Q: The target is an LGFP repeat from Nocardia: MARRKITTATALVATGLALTTAFATTAGARPIGPFDVGGAIEVKYDQAGGYNTFGNPITPELDANGGKFQAFERNNSIYWSLGTAAHQIGGAIRDKWGTVGWENSPLGFPITDEAVAKNNGRYNRFNGGDIYWSPATGAHIIWGSIRDTWLAAGAENGRYGYPTSDEYDHQGGKAQDFQGGRITWKP

The starting binder is: MEFLDSDYSKEEYKELILEAIEIFEDFEKGKIDIEEAKKQLKEAFEIMKKNPEGDRYLFVFFKIVYQYNKYFPDVLDFDEFKDFYQ

In silico complex, binder last:
Amino acid sequence: MARRKITTATALVATGLALTTAFATTAGARPIGPFDVGGAIEVKYDQAGGYNTFGNPITPELDANGGKFQAFERNNSIYWSLGTAAHQIGGAIRDKWGTVGWENSPLGFPITDEAVAKNNGRYNRFNGGDIYWSPATGAHIIWGSIRDTWLAAGAENGRYGYPTSDEYDHQGGKAQDFQGGRITWKP
Amino acid sequence: MEFLDSDYSKEEYKELILEAIEIFEDFEKGKIDIEEAKKQLKEAFEIMKKNPEGDRYLFVFFKIVYQYNKYFPDVLDFDEFKDFYQ
């Protein structure tokens, strides 16, 4: 039986509280389009450019592995946890993070907003590593010992440039490809 | 890179996202059983999958279903999702 729930945005705003199983509307939330945006997510929304950056929300605030998130029209989301505060993540970096399981992945929650990097690149840092993106290379996860080596070499500004692959198994250890060569790690 | 995104598509996909949230709510409240919840989620997913212009909303739909995956493991094909976004 298909659900008949094709309703107006106004009705959704009026009943936003009822939409989440682990979410409660708090004082200080305000309606933006069809949903309330409140708390630390509202503060980040305004700080990071509001409607111009995010558009309207396309979800209410939802639980995310003990934290919260809200998704927005312009390929952007804001994730919050007690240990990380609220941070913006979107576009190809958010897509890549999703392919490994979002906040339930070894990366965990974002700990920075999306930041600008060399040659129109972008990155977010996470509890467990980073995702770097550039127009030439796409988005790739960097973590662990290979990340430490890459950072020590100057990161995207160093001789290796941006990652062009994720980490993969290599000769009993790990490797990752970069614009400027391969970094390997062996136990 | 285009501004060909339709407001009609946005509103329809927002409604499907809300439908997913309501299905979880109805299941938790006992209004539907787990098999009915799975059926309804799968129907919503198939509608979204057939409309490639809504891929940003499909991504969010996957996220919502994934976080409830402990209840509904058969609804989300995570390998299919990964292939779609690789």
């Amino acid at each position: 039986m298909a659900r008949r729930k094709i309703t107006t945005a106004t009705a959704l705003v009026a009943t936003g509280l009822a939409l989440t199983t682990a979410f409660a509307t708090t004082a200080g939330a305000r309606p933006i389009g069809p949903f309330d945006v409140g708390g630390a997510i509202e503060v980040k929304y305004d700080q990071a450019g509001g409607y111009n950056t995010f558009g309207n929300p396309i979800t209410p605030e939802l639980d995310a592995n003990g934290g919260k998130f809200q998704a927005f029209e312009r390929n952007n989301s804001i994730y919050w946890s007690l240990g990380t505060a609220a941070h913006q993540i979107g576009g190809a970096i958010r897509d890549k993070w999703g392919t490994v399981g979002w906040e339930n992945s070894p990366l965990g929650f974002p700990i920075t907003d999306e930041a600008v990097a060399k040659n129109n690149g972008r990155y977010n840092r996470f509890n467990g590593g980073d995702i770097y993106w550039s127009p030439a290379t796409g988005a790739h996860i960097i973590w662990g010992s290979i990340r430490d080596t890459w950072l020590a070499a100057g990161a995207e500004n160093g001789r290796y440039g941006y990652p062009t692959s994720d980490e993969y198994d290599h000769q009993g250890g790990k490797a990752q490809d970069f614009q400027g060569g391969r970094i390997t790690w062996k136990p | 890179m285009e501004f060909l995104d339709s407001d009609y598509s946005k509103e329809e996909y927002k409604e499907l996202i809300l439908e997913a949230i309501e299905i979880f709510e109805d299941f938790e409240k006992g209004k539907i059983d787990i098999e009915e919840a799975k059926k309804q989620l799968k129907e919503a997913f198939e509608i979204m999958k057939k409309n490639p212009e809504g891929d940003r909303y499909l991504f969010v739909f996957f996220k919502i279903v994934y976080q409830y995956n402990k209840y509904f493991p058969d609804v989300l094909d995570f390998d299919e999702f990964k292939d779609f976004y690789q």

A: All structures and binding effects here are computed predictions that only experiments could confirm.

Q: Binder I17 grazes target I58 and T59, F59 lies against target R94, D95, G98 and W102, and Y66 meets target G101, W102 and N104. Should I17Q/F59D/Y66T be avoided?

A: Yes, predicted binding drops sharply, so the start remains the reference. No reliable complex emerges. Removing aromatic rings and putting a negative charge near target D95 could both hurt.

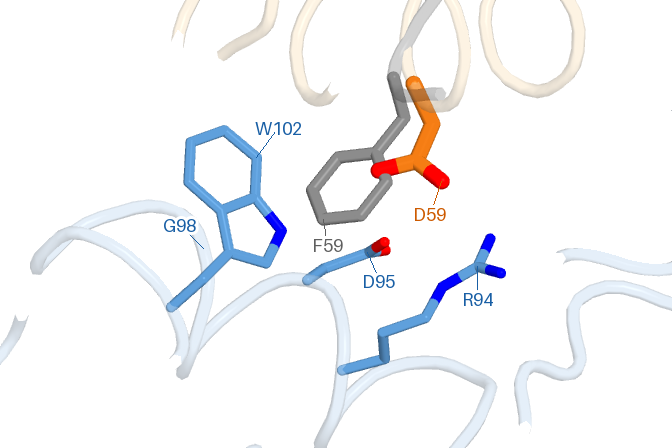
F59D is overlaid on the earlier pose, old side chain gray and new orange, with target R94, D95, G98 and W102 blue. Here and below, any dashes link polar atoms that lie close in one sampled model; a bond that most other predictions lack is treated as absent in the text.

Q: Binder Q40 has no lasting target contact, while R56 in helix 3 touches target N75. Would Q40K/R56N be a step backward?

A: No, a large predicted step forward, and the new reference. The binder shifts, and N56 keeps target N75 while hydrogen bonding to target R94 and the F72 and E73 backbone. K40 stays uninvolved, so the compact amide is the likelier cause, though the swaps aren't separated.

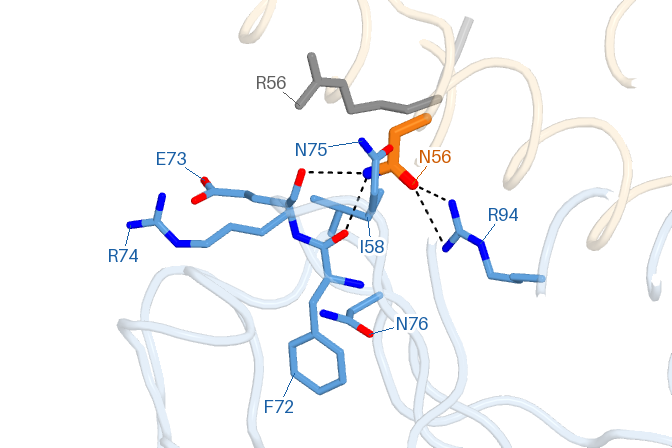
R56N is shown with target F72, E73, N75 and R94.

Q: Binder F59 covers the patch around target G98, Q67 hydrogen bonds to target D63's backbone, and F78 touches target T99 and W102. Can I order F59M/Q67W/F78L without worrying about losing binding?

A: No, binding is expected to drop. W67 keeps the backbone bond, but M59 loses target R94 and G98, and L78 disengages. Methionine may cover this patch less well than a flat ring.

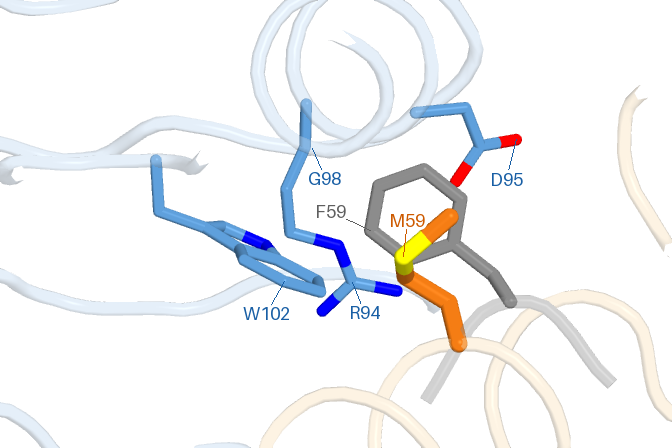
F59M is shown with target R94, D95, G98 and W102.

Q: Binder K63 lies among target F69, Y79 and W102 and salt-bridges to E103. In helix 4, F81 touches target G98, T99 and W102, and Y85 target D95. Is binding better after K63H/F81I/Y85F, or not?

A: Not. It's predicted to be worse. H63 keeps its aromatic neighbours but trades the salt bridge for a hydrogen bond. I81 and F85 only skim the target, and binder Q67 loses its backbone bond. Any of these could contribute.

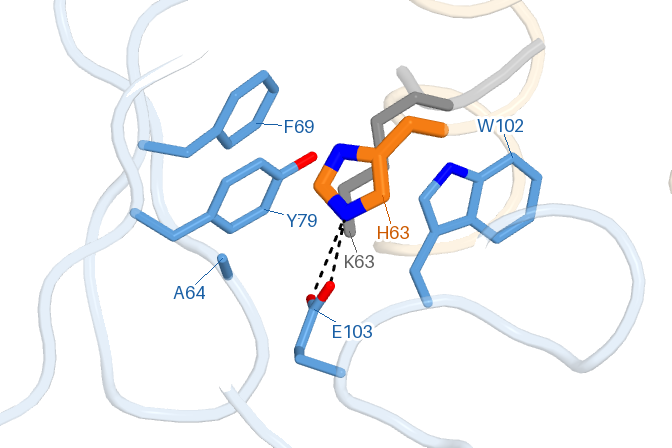
K63H is shown with target F69, Y79, W102 and E103.

Q: Binder L18 in helix 1 rests on target F35, and N56 bonds to target F72, E73 and R94. True or false: L18E/N56L strengthens binding.

A: False; modelled binding gets much weaker, with no trustworthy placement. Leucine's side chain cannot make those hydrogen bonds, and glutamate probably suits the target's ring poorly.

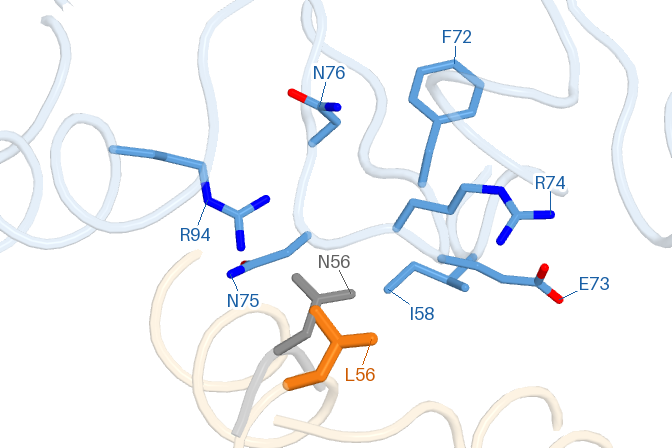
N56L is shown with target F72, E73, N75 and R94.

Q: Binder K14 in helix 1 salt-bridges to target E73. Would K14V tighten or loosen the grip?

A: Tighten it, by prediction, and this mutant becomes the reference. V14 nestles against target F35 and I58, and binder I21 gains target L62. Hydrophobic contact seems worth more here than the charge pair.

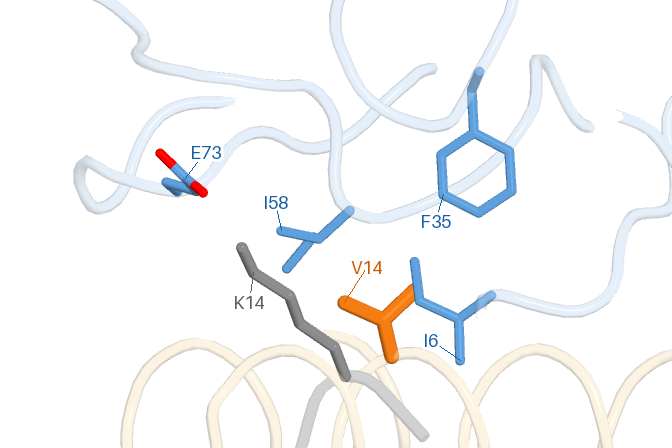
K14V is shown with target F35, I58 and E73.

Q: Binder Q67 in helix 3 bonds to target D63's backbone. Should Q67V be avoided?

A: Yes, computed binding falls steeply, leaving no dependable pose. Valine cannot supply that bond and is less comfortable in a helix, either of which may matter.

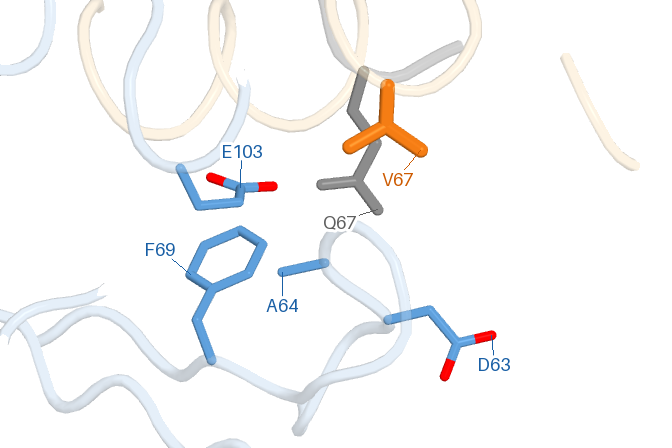
Q67V is overlaid on the earlier pose beside target D63, A64, F69 and E103.

Q: Binder L18 now touches target I6 and F35. Would L18R be a step backward?

A: No, the prediction is more like standing still, and the reference stays. In a shifted pose, R18 keeps target F35 but loses I6, while binder I17 gains target I58. Arginine's long stem may partly replace leucine.

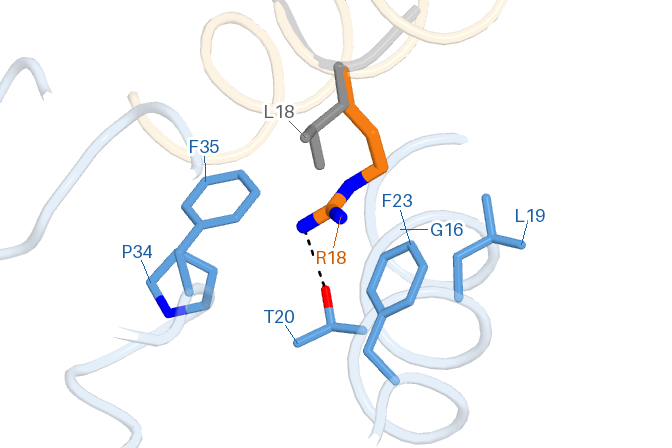
L18R is shown near target P34 and F35, with the old binder overlaid on the new pose.

Q: Binder F59 covers the patch around target G98, V60 touches target I58 and A71, and Q67 bonds to target D63. Can I order F59Q/V60T/Q67L without risking binding?

A: No, expect a large drop. The mutant has no convincing docked position, plausibly because hydrophobic contacts turn polar while a hydrogen-bonding amide disappears.

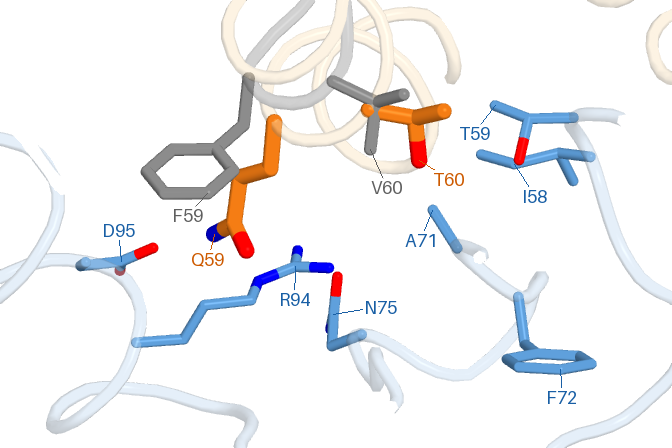
F59Q/V60T is overlaid on the earlier pose near target I58, A71, R94 and D95.

Q: Binder E22 pairs with target K5, K63 pairs with target E103, and Y85 touches target D95. Is binding better after E22D/K63D/Y85F, or not?

A: Not. It's computed to be worse. The pose moves, D22 loses its partner, and F85 keeps its contact. D63 hydrogen bonds to target Y79 but sits near target E103, where like charges probably repel.

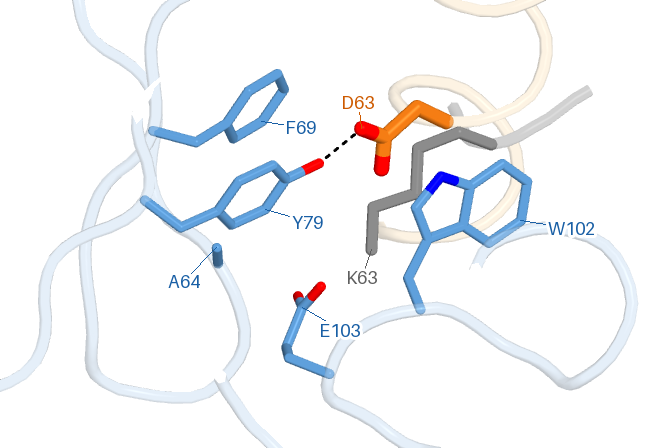
K63D is shown with target F69, Y79, W102 and E103.

Q: Binder L18 touches target I6 and F35, K29 has no regular partner, and K63 bridges to target E103. True or false: L18M/K29R/K63F strengthens binding.

A: False; predicted binding gets far weaker. M18 reaches target V13, F35 and P60, R29 stays free, and F63 sits among the target's aromatics. However, the binder shifts, losing the salt bridge and its Q67 backbone bond, and the added packing apparently cannot compensate.

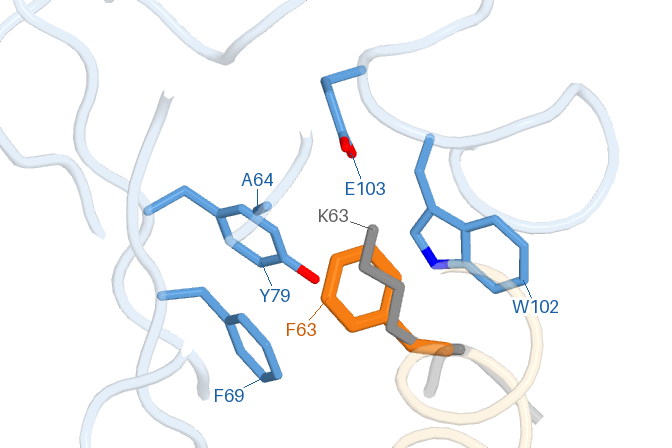
K63F is shown with target A64, F69, Y79, W102 and E103.

Q: Binder E22 pairs with target K5, F78 touches target T99, and F81 target G98, T99 and W102. Would E22A/F78Y/F81L tighten or loosen the grip?

A: Neither, by prediction, so the reference stays. All three positions disengage as the pose shifts. Their contacts may be dispensable, or offset by binder I17 meeting target I58.

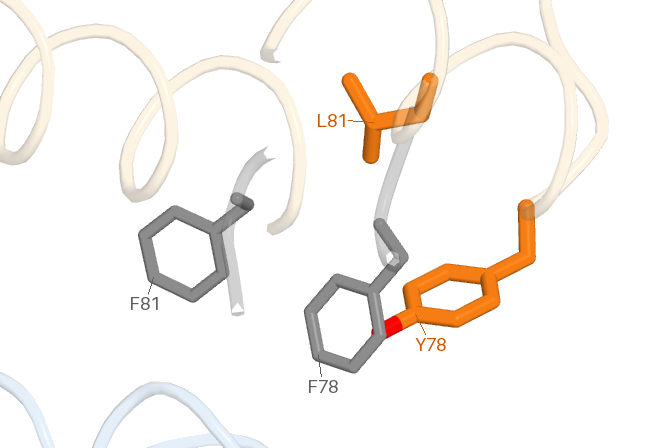
F78Y/F81L is shown with the old binder overlaid on the new pose and no target residue close enough to draw.

Q: Binder F59 touches target R94, D95, G98 and W102, while Y71 makes no consistent contact. Should F59I/Y71Q be avoided?

A: Yes, modelled binding drops. Q71 stays free, I59 retains only target D95, and helix 4 loses contacts as the binder moves. A branched side chain probably cannot span the ring's patch.

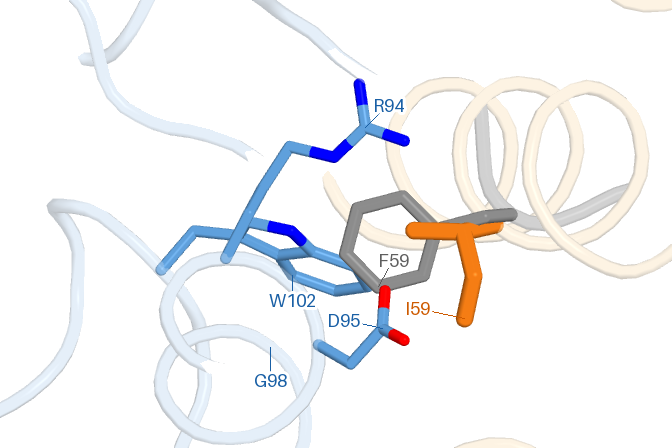
F59I is shown with target R94, D95, G98 and W102.

Q: Binder L18 touches target I6 and F35, while binder A44 and D83 lack stable contacts. Would L18R/A44I/D83E be a step backward?

A: No, a predicted step forward, and the new reference. In a shifted pose, R18 keeps target F35 and hydrogen bonds to target P34's backbone. I44 brushes target R4, E83 stays free, and binder I17 gains target I58. L18R alone is neutral, so the gain seems to need at least one accompanying swap.

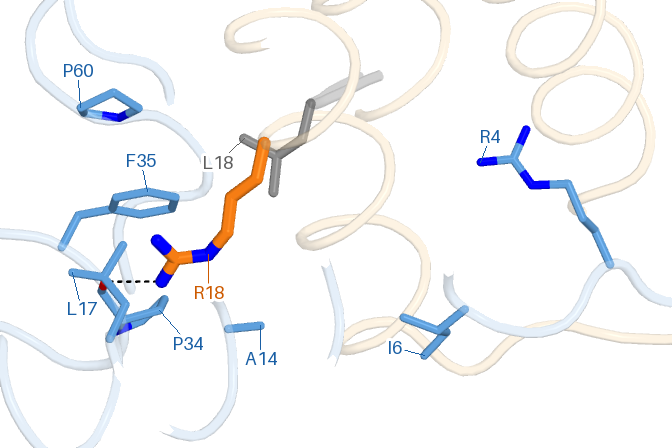
L18R is shown with target R4, I6, P34 and F35.

Q: Binder E15 grazes target T10 and A14, E19 salt-bridges to target R4, and Q67 bonds to target D63. Can I safely order E15M/E19H/Q67I?

A: No, binding is expected to plunge, and no credible complex forms. This echoes Q67V, though losing the salt bridge could add to the damage.

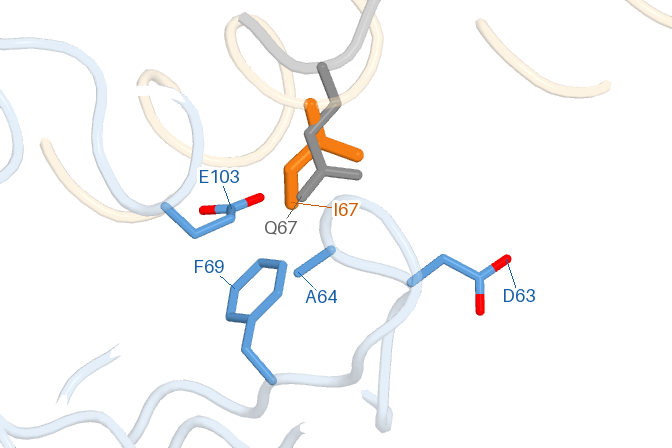
Q67I is overlaid on the earlier pose beside target D63, A64, F69 and E103.

Q: Binder Y8, in a loop, lies against target R3 and R4 and bonds to the latter's backbone. Is binding better after Y8M, or not?

A: Not better; essentially unchanged in the prediction, so the reference stays. M8 loses those contacts, suggesting they contribute little.

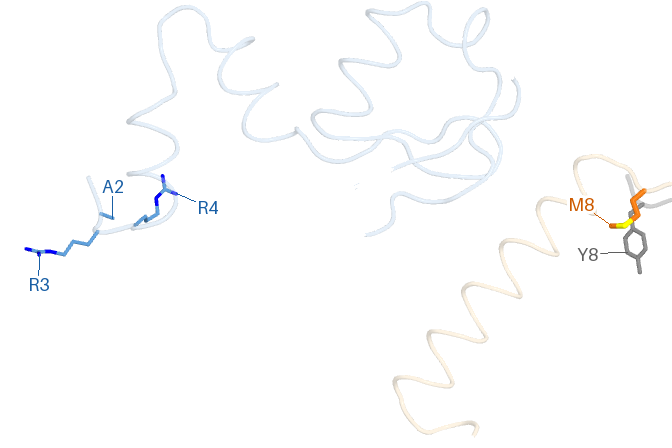
Y8M is shown with target A2, R3 and R4.

Q: Binder I21 touches target P60 and L62, I47 target R4, and F78 target T99. True or false: I21V/I47Q/F78Q strengthens binding.

A: False; computed binding weakens. V21 keeps both partners, but neither glutamine engages, and binder K82 loses target T99. Reduced hydrophobic packing may add up, though no single swap can be blamed.

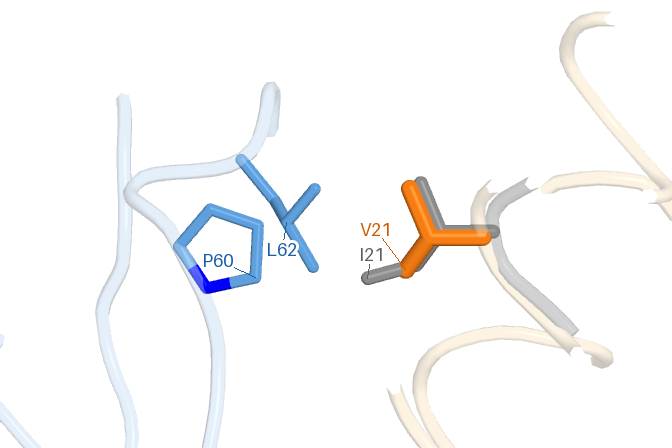
I21V is shown with target P60 and L62.

Q: Binder D7, in a loop, skims target R3, and F78 touches target T99. Would D7S/F78M tighten or loosen the grip?

A: Neither, as modelled, and the reference stays. The pose shifts and both contacts fade, so neither looks essential.

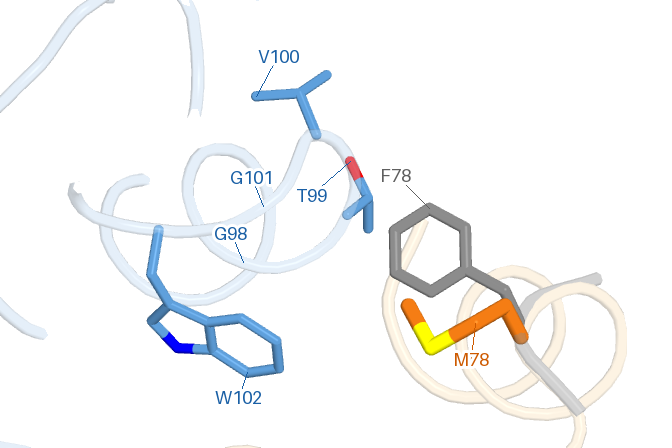
F78M is shown with target G98, T99 and W102.

Q: Which design comes out best?

A: The one carrying K14V/L18R/Q40K/A44I/R56N/D83E, predicted to bind far better than the start, with a confidently modelled interface: MEFLDSDYSKEEYVELIREAIEIFEDFEKGKIDIEEAKKKLKEIFEIMKKNPEGDNYLFVFFKIVYQYNKYFPDVLDFDEFKEFYQ

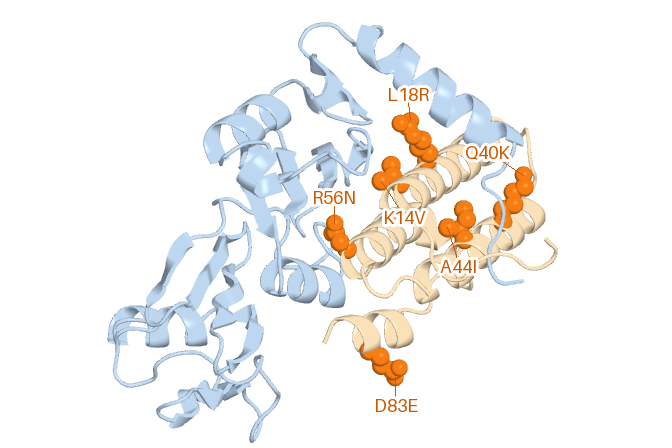
The final complex shows the target pale blue and the binder pale orange, with side chains that differ from the start as orange spheres.

Q: What does this target want from a binder?

A: The predictions favor an interface carried by binder helix 3. They prefer asparagine at 56 for target R94 and the F72 and E73 backbone, phenylalanine at 59 for the patch around target G98, lysine at 63 to reach past aromatics to target E103, and glutamine at 67 for target D63's backbone. Of these, only position 67 is tested alone.

In binder helix 1, they favor valine at 14 against target F35 and I58, and accept leucine or arginine at 18. Binder positions 7, 8, 22, 78 and 81 look more forgiving. They argue against aliphatic residues at 67 and, from combined swaps, against leucine at 56, nonaromatic residues at 59, and losing the positive charge at 63.